# Side-chain edits in a minibinder for a bacterial hydrogenase maturation protease

A surface that mixes hydrocarbon with charge poses two chemical problems at once. A binder gains by shielding nonpolar side chains from water, but it pays for burying charged or polar groups without a partner. This site on a bacterial hydrogenase maturation protease was such a surface, with leucine, methionine, valine and phenylalanine lying among several glutamates.

Target sequence: MSKENHNHQILLIGVGNKFRQDDAVGLVIAKKFRNQIYPETKTPEIKIIEASGEGVALMELWQDATTVYLFDAVMSGAEVGKIHRIDAQIKVVPAKFFNYSTHAFSVAEAVELARTLNQLPSKLIIYGVEGKNFSHGIGLSPEVEQATEKVVQQILIELCTKQV

Starting 85-residue minibinder: RKITQDELLNTIAEVAKEYADNPPESGHVSFSEFFAIAIEFVKLLLSSGGKLGLALEKVKNKDVARRLKERFEKNGIDPEDATEQ

Structure prediction before any mutation:
């Protein structure tokens, strides 16, 4: 059993698969954050992790975190590149958003099970980016790529205004 | 014996994966129906003081209850003697 990560006040989780086109968006956002908060001496309480989106693993990742931001692709029928911000403490995460996923037990299920067990982080914000193509391949749709910058900037604003 | 939250979650996830990988034939619940029942089971477990056997008895869908029970047993957890912490 791997040991828990130490005392992370803020956890940023990029969810995705880099070989499924727009399903890489969460990983791209996580990479952009690493570039923005480097060196770590300026933000020692922030940890950035990449994950596949498997629900049990997600619950294990966030179990000791106070504030969690999770970035992932969604497919809801909205316009490509639309940014969905969901406060999991007050809204149910729609399971249908993640029907493209190869994991049956993924983000929506993990959130609802954690809520039922009283194991949700104090703050859990999910940033979903509406994707277009989820077939095998590398590269984001232009609209999805543009959305990555907006998500990074919005979260940086939230972190700087003591919303954490 | 007391089971951990991880053991509970892993058992639920294993049954969920069975539903997702092997969609049941006519008369069985879908994955989304299973997950709703699993949430109900967790609520029953909490209201039953963590006693797995009592919670499983209260699950309305007999097939789901049986699959959960069998998976707990396969994982070395006797529902009649187990409580969740």

All structures and binding changes came from a prediction model's assessment of each variant's interface, not from measurement. Each round edited the best design so far, called the template, and was judged against it. Edited residues always belong to the binder.

1. Two edits were made in helix 1, Leu8 to Trp and Asn10 to Ser. The original residues only grazed the target, at Leu117 and Val56 respectively. The pair was predicted to weaken binding and was discarded. The variant could not be placed reliably on the target, so no contacts explained the loss, and neither edit could be singled out.

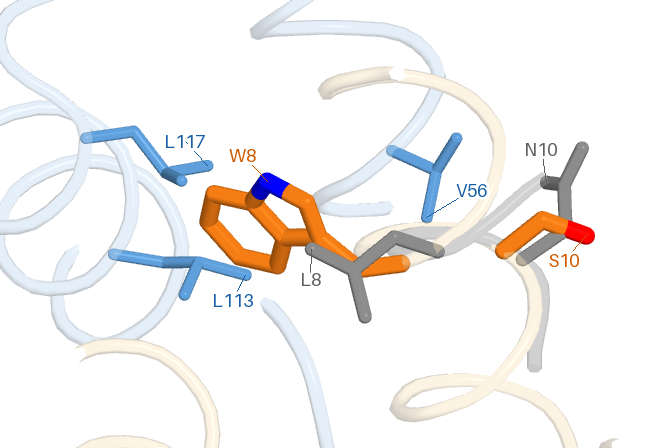
Leu8 to Trp and Asn10 to Ser are overlaid on the template's pose near target Val56, Leu113 and Leu117, with old side chains gray, new ones orange and target residues blue. Each close-up shows one of several predicted models, with close polar atoms joined by dashes; the discussion ignores those that don't recur across predictions.

2. In helix 2, Phe31 to Met was combined with Phe35 to Val. Phe31 had rested against target Ala104 and Glu109, and Phe35 against target Glu109 and Glu112. The predicted effect was negative, and the template stood. The binding geometry was uncertain, but removing two broad rings may have left too little surface for packing.

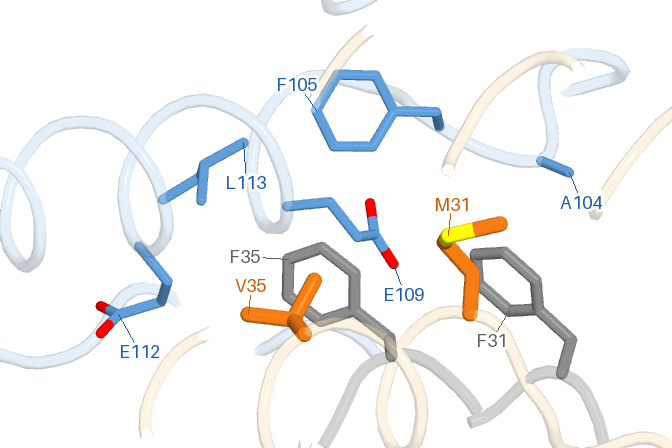
Phe31 to Met and Phe35 to Val are shown with target Ala104, Phe105, Glu109, Glu112 and Leu113.

3. Phe31 to Thr was tried alone, replacing the ring that lay against target Ala104 and Glu109. This edit was expected to hurt and was dropped. No dependable complex emerged, although threonine, short and branched close to the backbone, was plausibly a poor shape for reaching the target here.

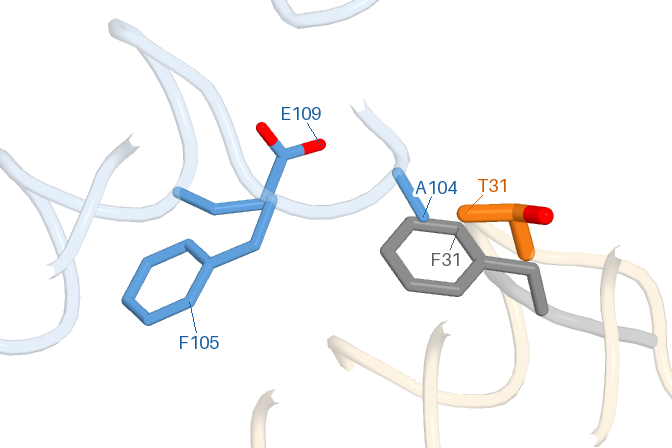
Phe31 to Thr is shown beside target Ala104, Phe105 and Glu109.

4. Asn10 to Asp was paired with Phe35 to Tyr. Asn10 had brushed target Val56, while Phe35 had met target Glu109 and Glu112. The variant underperformed in silico and was set aside. Its position on the target was unresolved. Either an added negative charge near an acidic surface or a hydroxyl needing room and a partner could have been responsible.

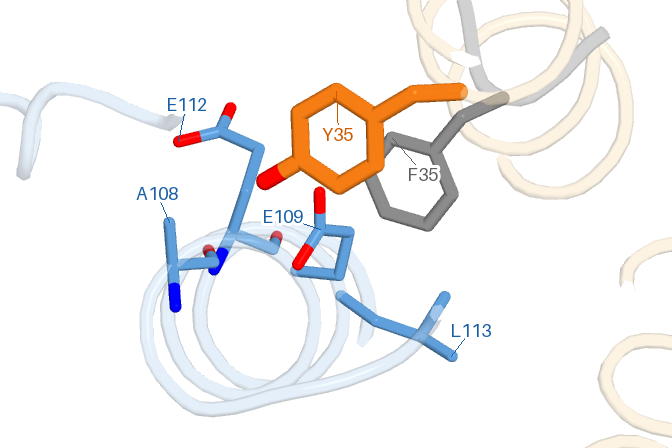
Phe35 to Tyr is overlaid on the template's pose near target Ala108, Glu109, Glu112 and Leu113.

5. Val42 to Thr altered a helix 2 residue that sat against target Thr116 and Leu117. The edit was predicted to weaken binding, so valine stayed. There was no trustworthy pose to inspect, but since threonine nearly matches valine in shape, the likely cost was a hydroxyl in a nonpolar contact.

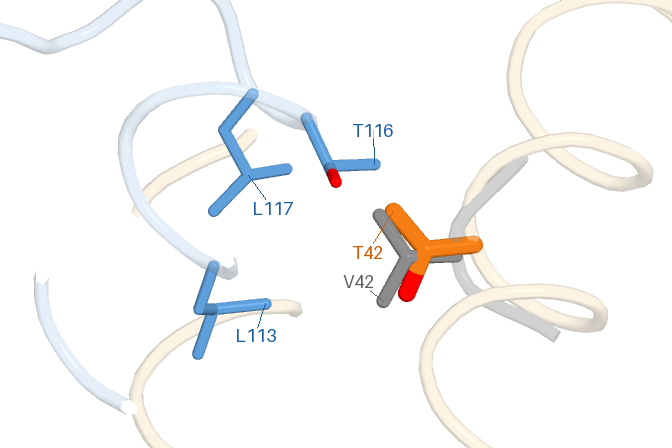
Val42 to Thr is shown with target Leu113, Thr116 and Leu117.

6. Gln5 to Leu removed an amide from helix 1, where the glutamine had touched target Leu117 and Gln119. The predicted effect was negative, and the edit was not kept. The modelled arrangement was too uncertain to show why.

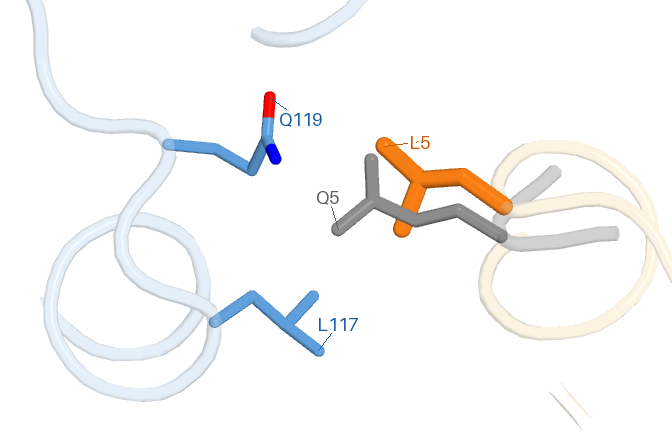
Gln5 to Leu is shown beside target Leu117 and Gln119.

7. Ala13 to Trp enlarged a helix 1 residue whose methyl group had met Phe105 in a target loop. This was expected to hurt greatly, and alanine was retained. The variant had no reliable placement. An indole was probably too bulky where the two chains approached so closely.

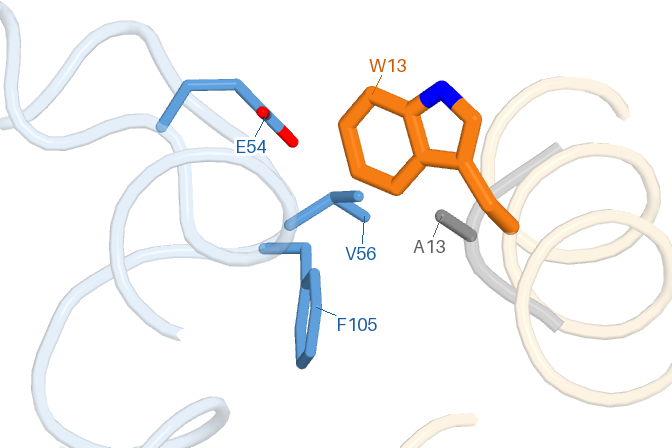
Ala13 to Trp is shown with target Glu54, Val56 and Phe105.

8. Asp6 to Lys in helix 1 came with Ser32 to Glu in helix 2. Asp6 had held its negative charge near target Glu60, whereas Ser32 had no consistent partner. The pair was predicted to strengthen binding greatly, and both edits entered the template. Lys6 lay against target Glu60 and formed a salt bridge with it, while Glu32 made no lasting contact. Target Leu113 also exchanged binder Leu9 for binder Phe35 as a neighbor. Turning repulsion into attraction was the likeliest explanation, although neither edit was tested alone.

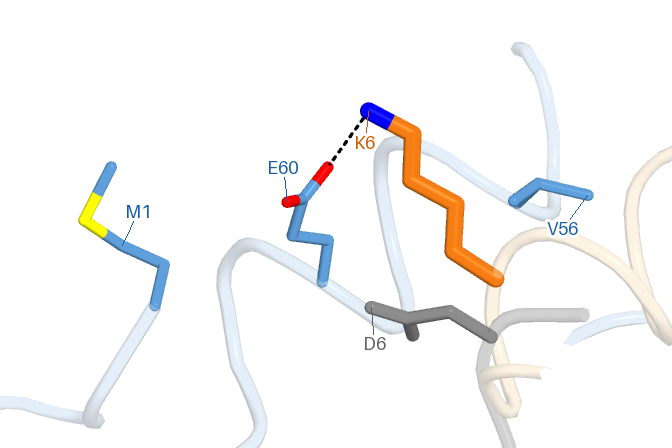
Asp6 to Lys is shown with target Met1, Val56 and Glu60.

9. Glu84 to Phe changed a residue in strand 2, near the binder's C terminus, that had made no stable contact with the target. The variant outperformed the template in silico and replaced it. The new ring settled against target Leu117, probably extending the nonpolar cover over a leucine already touched by binder Gln5 and Val42.

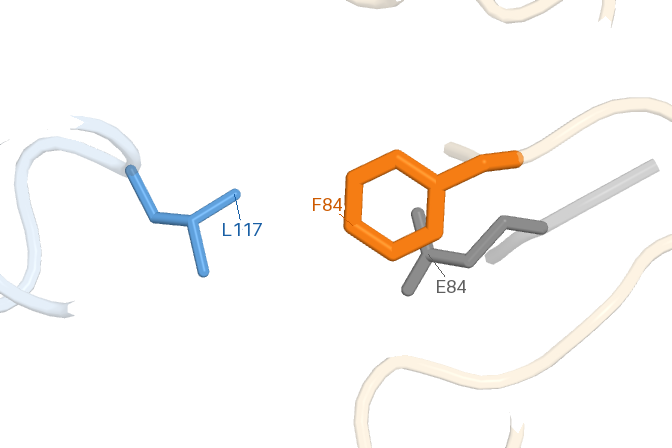
Glu84 to Phe is shown beside target Leu117.

10. Gln5 to Leu was tried on this template, in which the glutamine touched target Leu117 and hydrogen-bonded to target Gln119. Predicted binding was essentially unchanged, and glutamine stayed. Leu5 leaned on target Gln119 without the hydrogen bond, and binder Leu46 lost its contact with target Leu117. The new packing may have roughly offset these losses.

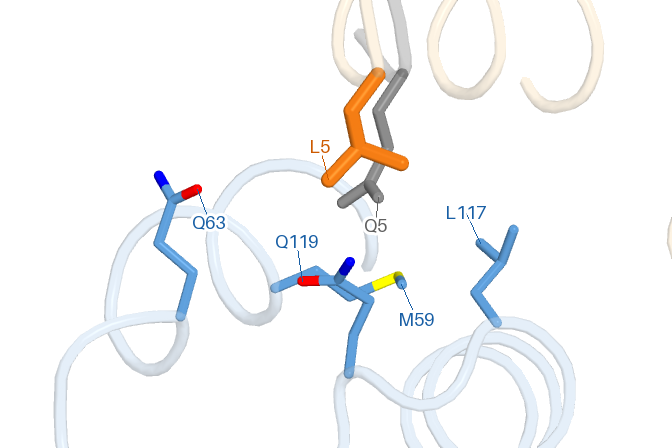
Gln5 to Leu is shown with target Met59, Gln63, Leu117 and Gln119.

11. Val42 to Trp placed a large aromatic group where valine had fitted against target Thr116 and Leu117. The predicted effect was strongly negative, and the edit was rejected. No credible pose remained, but crowding against the target helix was a reasonable inference. Together with round 5, this suggested that the position needed a side chain both compact and nonpolar.

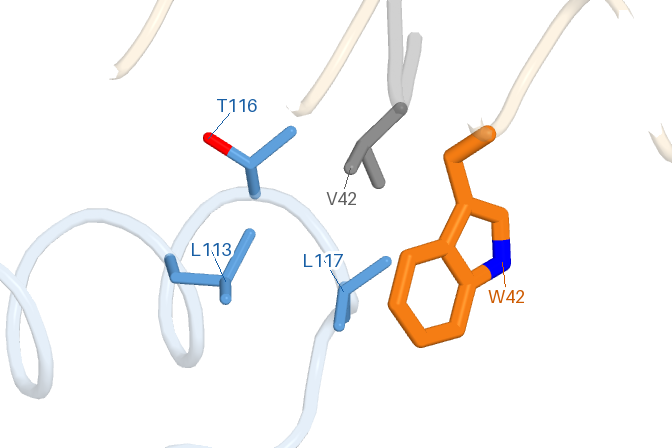
Val42 to Trp is shown with target Leu113, Thr116 and Leu117.

12. Phe35 to His exchanged the ring that now spanned target Glu109, Glu112 and Leu113. The edit was predicted to weaken binding sharply, so phenylalanine remained. His35 hydrogen-bonded to the backbone of target Ala104 and to target Glu109, but packed only against the latter, and binder Phe31 lost its own contact with that glutamate. The new hydrogen bonds apparently did not repay the lost packing and the cost of stripping water from a polar ring.

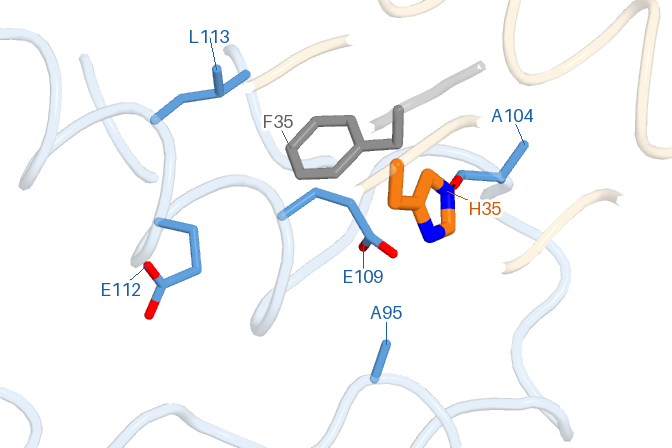
Phe35 to His is shown with target Ala104, Glu109, Glu112 and Leu113.

13. Ala16 to Met lengthened a helix 1 residue that had no regular contact with the target. The predicted effect was neutral, and the template was kept. Met16 reached target Phe105 and Glu109, while binder Phe31 lost touch with that same glutamate. One contact seemed to have been traded for another with no net benefit.

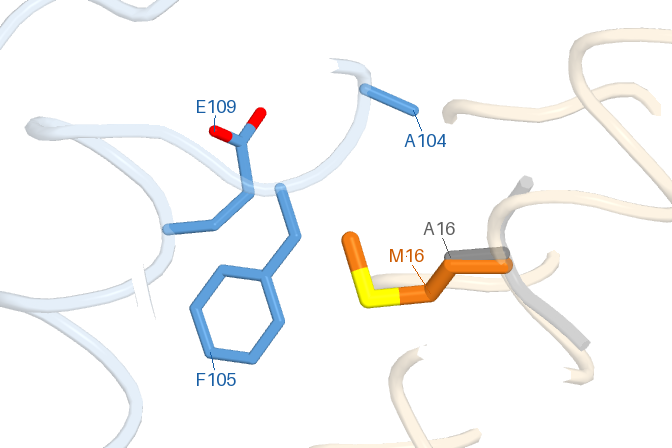
Ala16 to Met is shown with target Ala104, Phe105 and Glu109.

14. Phe31 to Asn put a small amide in place of the ring lying against target Ala104 and Glu109. This edit was expected to help and was carried forward. Asn31 still touched target Ala104 and now hydrogen-bonded to its backbone, while binder Phe35 gained contacts with target Ala104 and Phe105. Binder Phe35 and Ile39 parted from target Glu112, as did binder Leu46 from target Leu117. The amide probably secured the target loop and let Phe35 lie against it. Threonine in round 3 had offered a shorter reach and a different geometry, though on a different template.

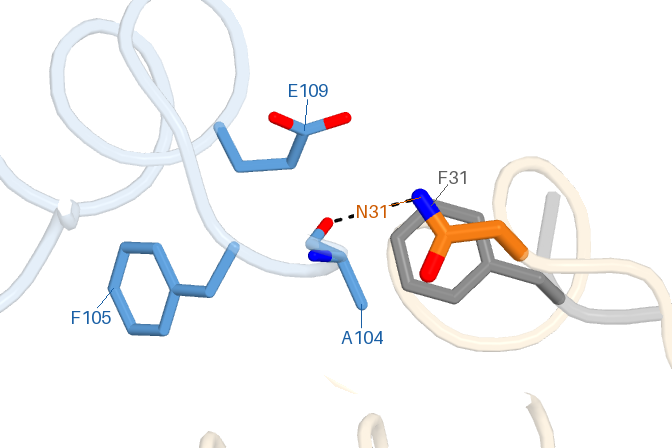
Phe31 to Asn is shown with target Ala104, Phe105 and Glu109.

15. Ala13 to Tyr was combined with Asn31 to Ile. Ala13 had touched target Phe105, and Asn31 had held the backbone of target Ala104. The variant underperformed in silico, and neither edit was adopted. Tyr13 contacted target Val56 and Phe105, but Ile31 only skimmed target Ala104, and binder Phe35 lost target Leu113. The missing hydrogen bond was a plausible cause, although its effect could not be separated from the added bulk at position 13.

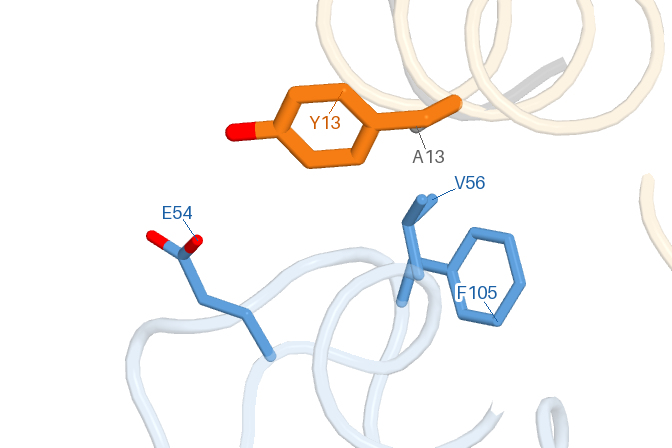
Ala13 to Tyr is shown with target Glu54, Val56 and Phe105.

16. Gln5 to Leu was paired with Ile12 to Met, both in helix 1. Gln5 had rested on target Leu117, and Ile12 had no persistent contact. The predicted effect was strongly negative, leaving the template unchanged. Leu5 shifted to target Gln119, and Met12 scarcely reached target Leu113. In binder helix 2, Asn31 lost its hydrogen bond and Phe35 its packing with target Ala104, while Phe35 and Ile39 returned to target Glu112. The edits may have shifted the binder away from the target loop, but neither could be blamed alone.

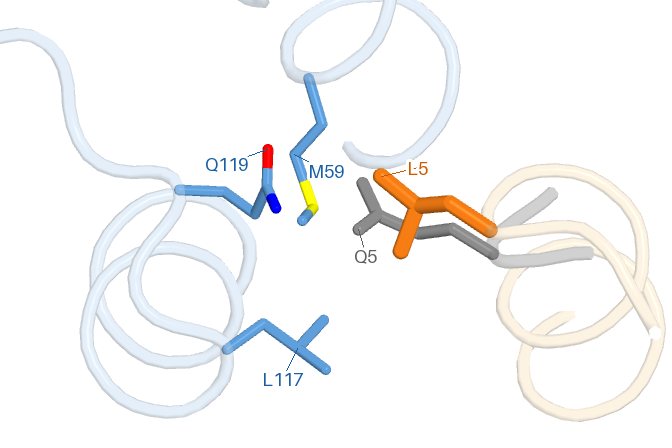
Gln5 to Leu is shown with target Met59, Leu117 and Gln119.

The best design overall was the template from round 14, carrying Asp6 to Lys, Phe31 to Asn, Ser32 to Glu and Glu84 to Phe. It far outperformed the starting design in silico, and its interface was predicted with confidence.

Final sequence: RKITQKELLNTIAEVAKEYADNPPESGHVSNEEFFAIAIEFVKLLLSSGGKLGLALEKVKNKDVARRLKERFEKNGIDPEDATFQ

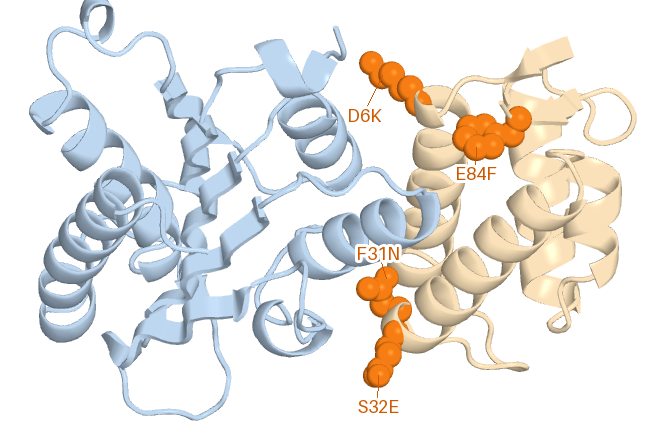
The final complex is shown with the target pale blue, the binder pale orange and the side chains that differ from the start as orange spheres.

The predictions favored a binder with a nonpolar center and well-matched polar groups around it. At the center, binder Phe35 spanned target Ala104, Phe105, Glu109 and Leu113, and binder Ile39 also met that leucine. Binder Val42 and Lys43 lay against target Thr116, while binder Gln5, Val42 and Phe84 surrounded target Leu117. From helix 1, Leu9 covered target Val56 and Met59, and the small Ala13 met target Phe105. The favored polar partners were a lysine at binder position 6, opposite target Glu60, and an asparagine at position 31, bonded to the backbone of target Ala104.

The same predictions argued against a very large ring at binder position 13, a polar or bulky replacement for Val42, a polar ring in place of Phe35 and, less directly, an acid facing target Glu60. Leucine at binder position 5 never appeared in an improved variant. Added contacts alone did not ensure stronger predicted binding: a hydrogen bond to the target loop was favored when the phenylalanine packing beside it was preserved.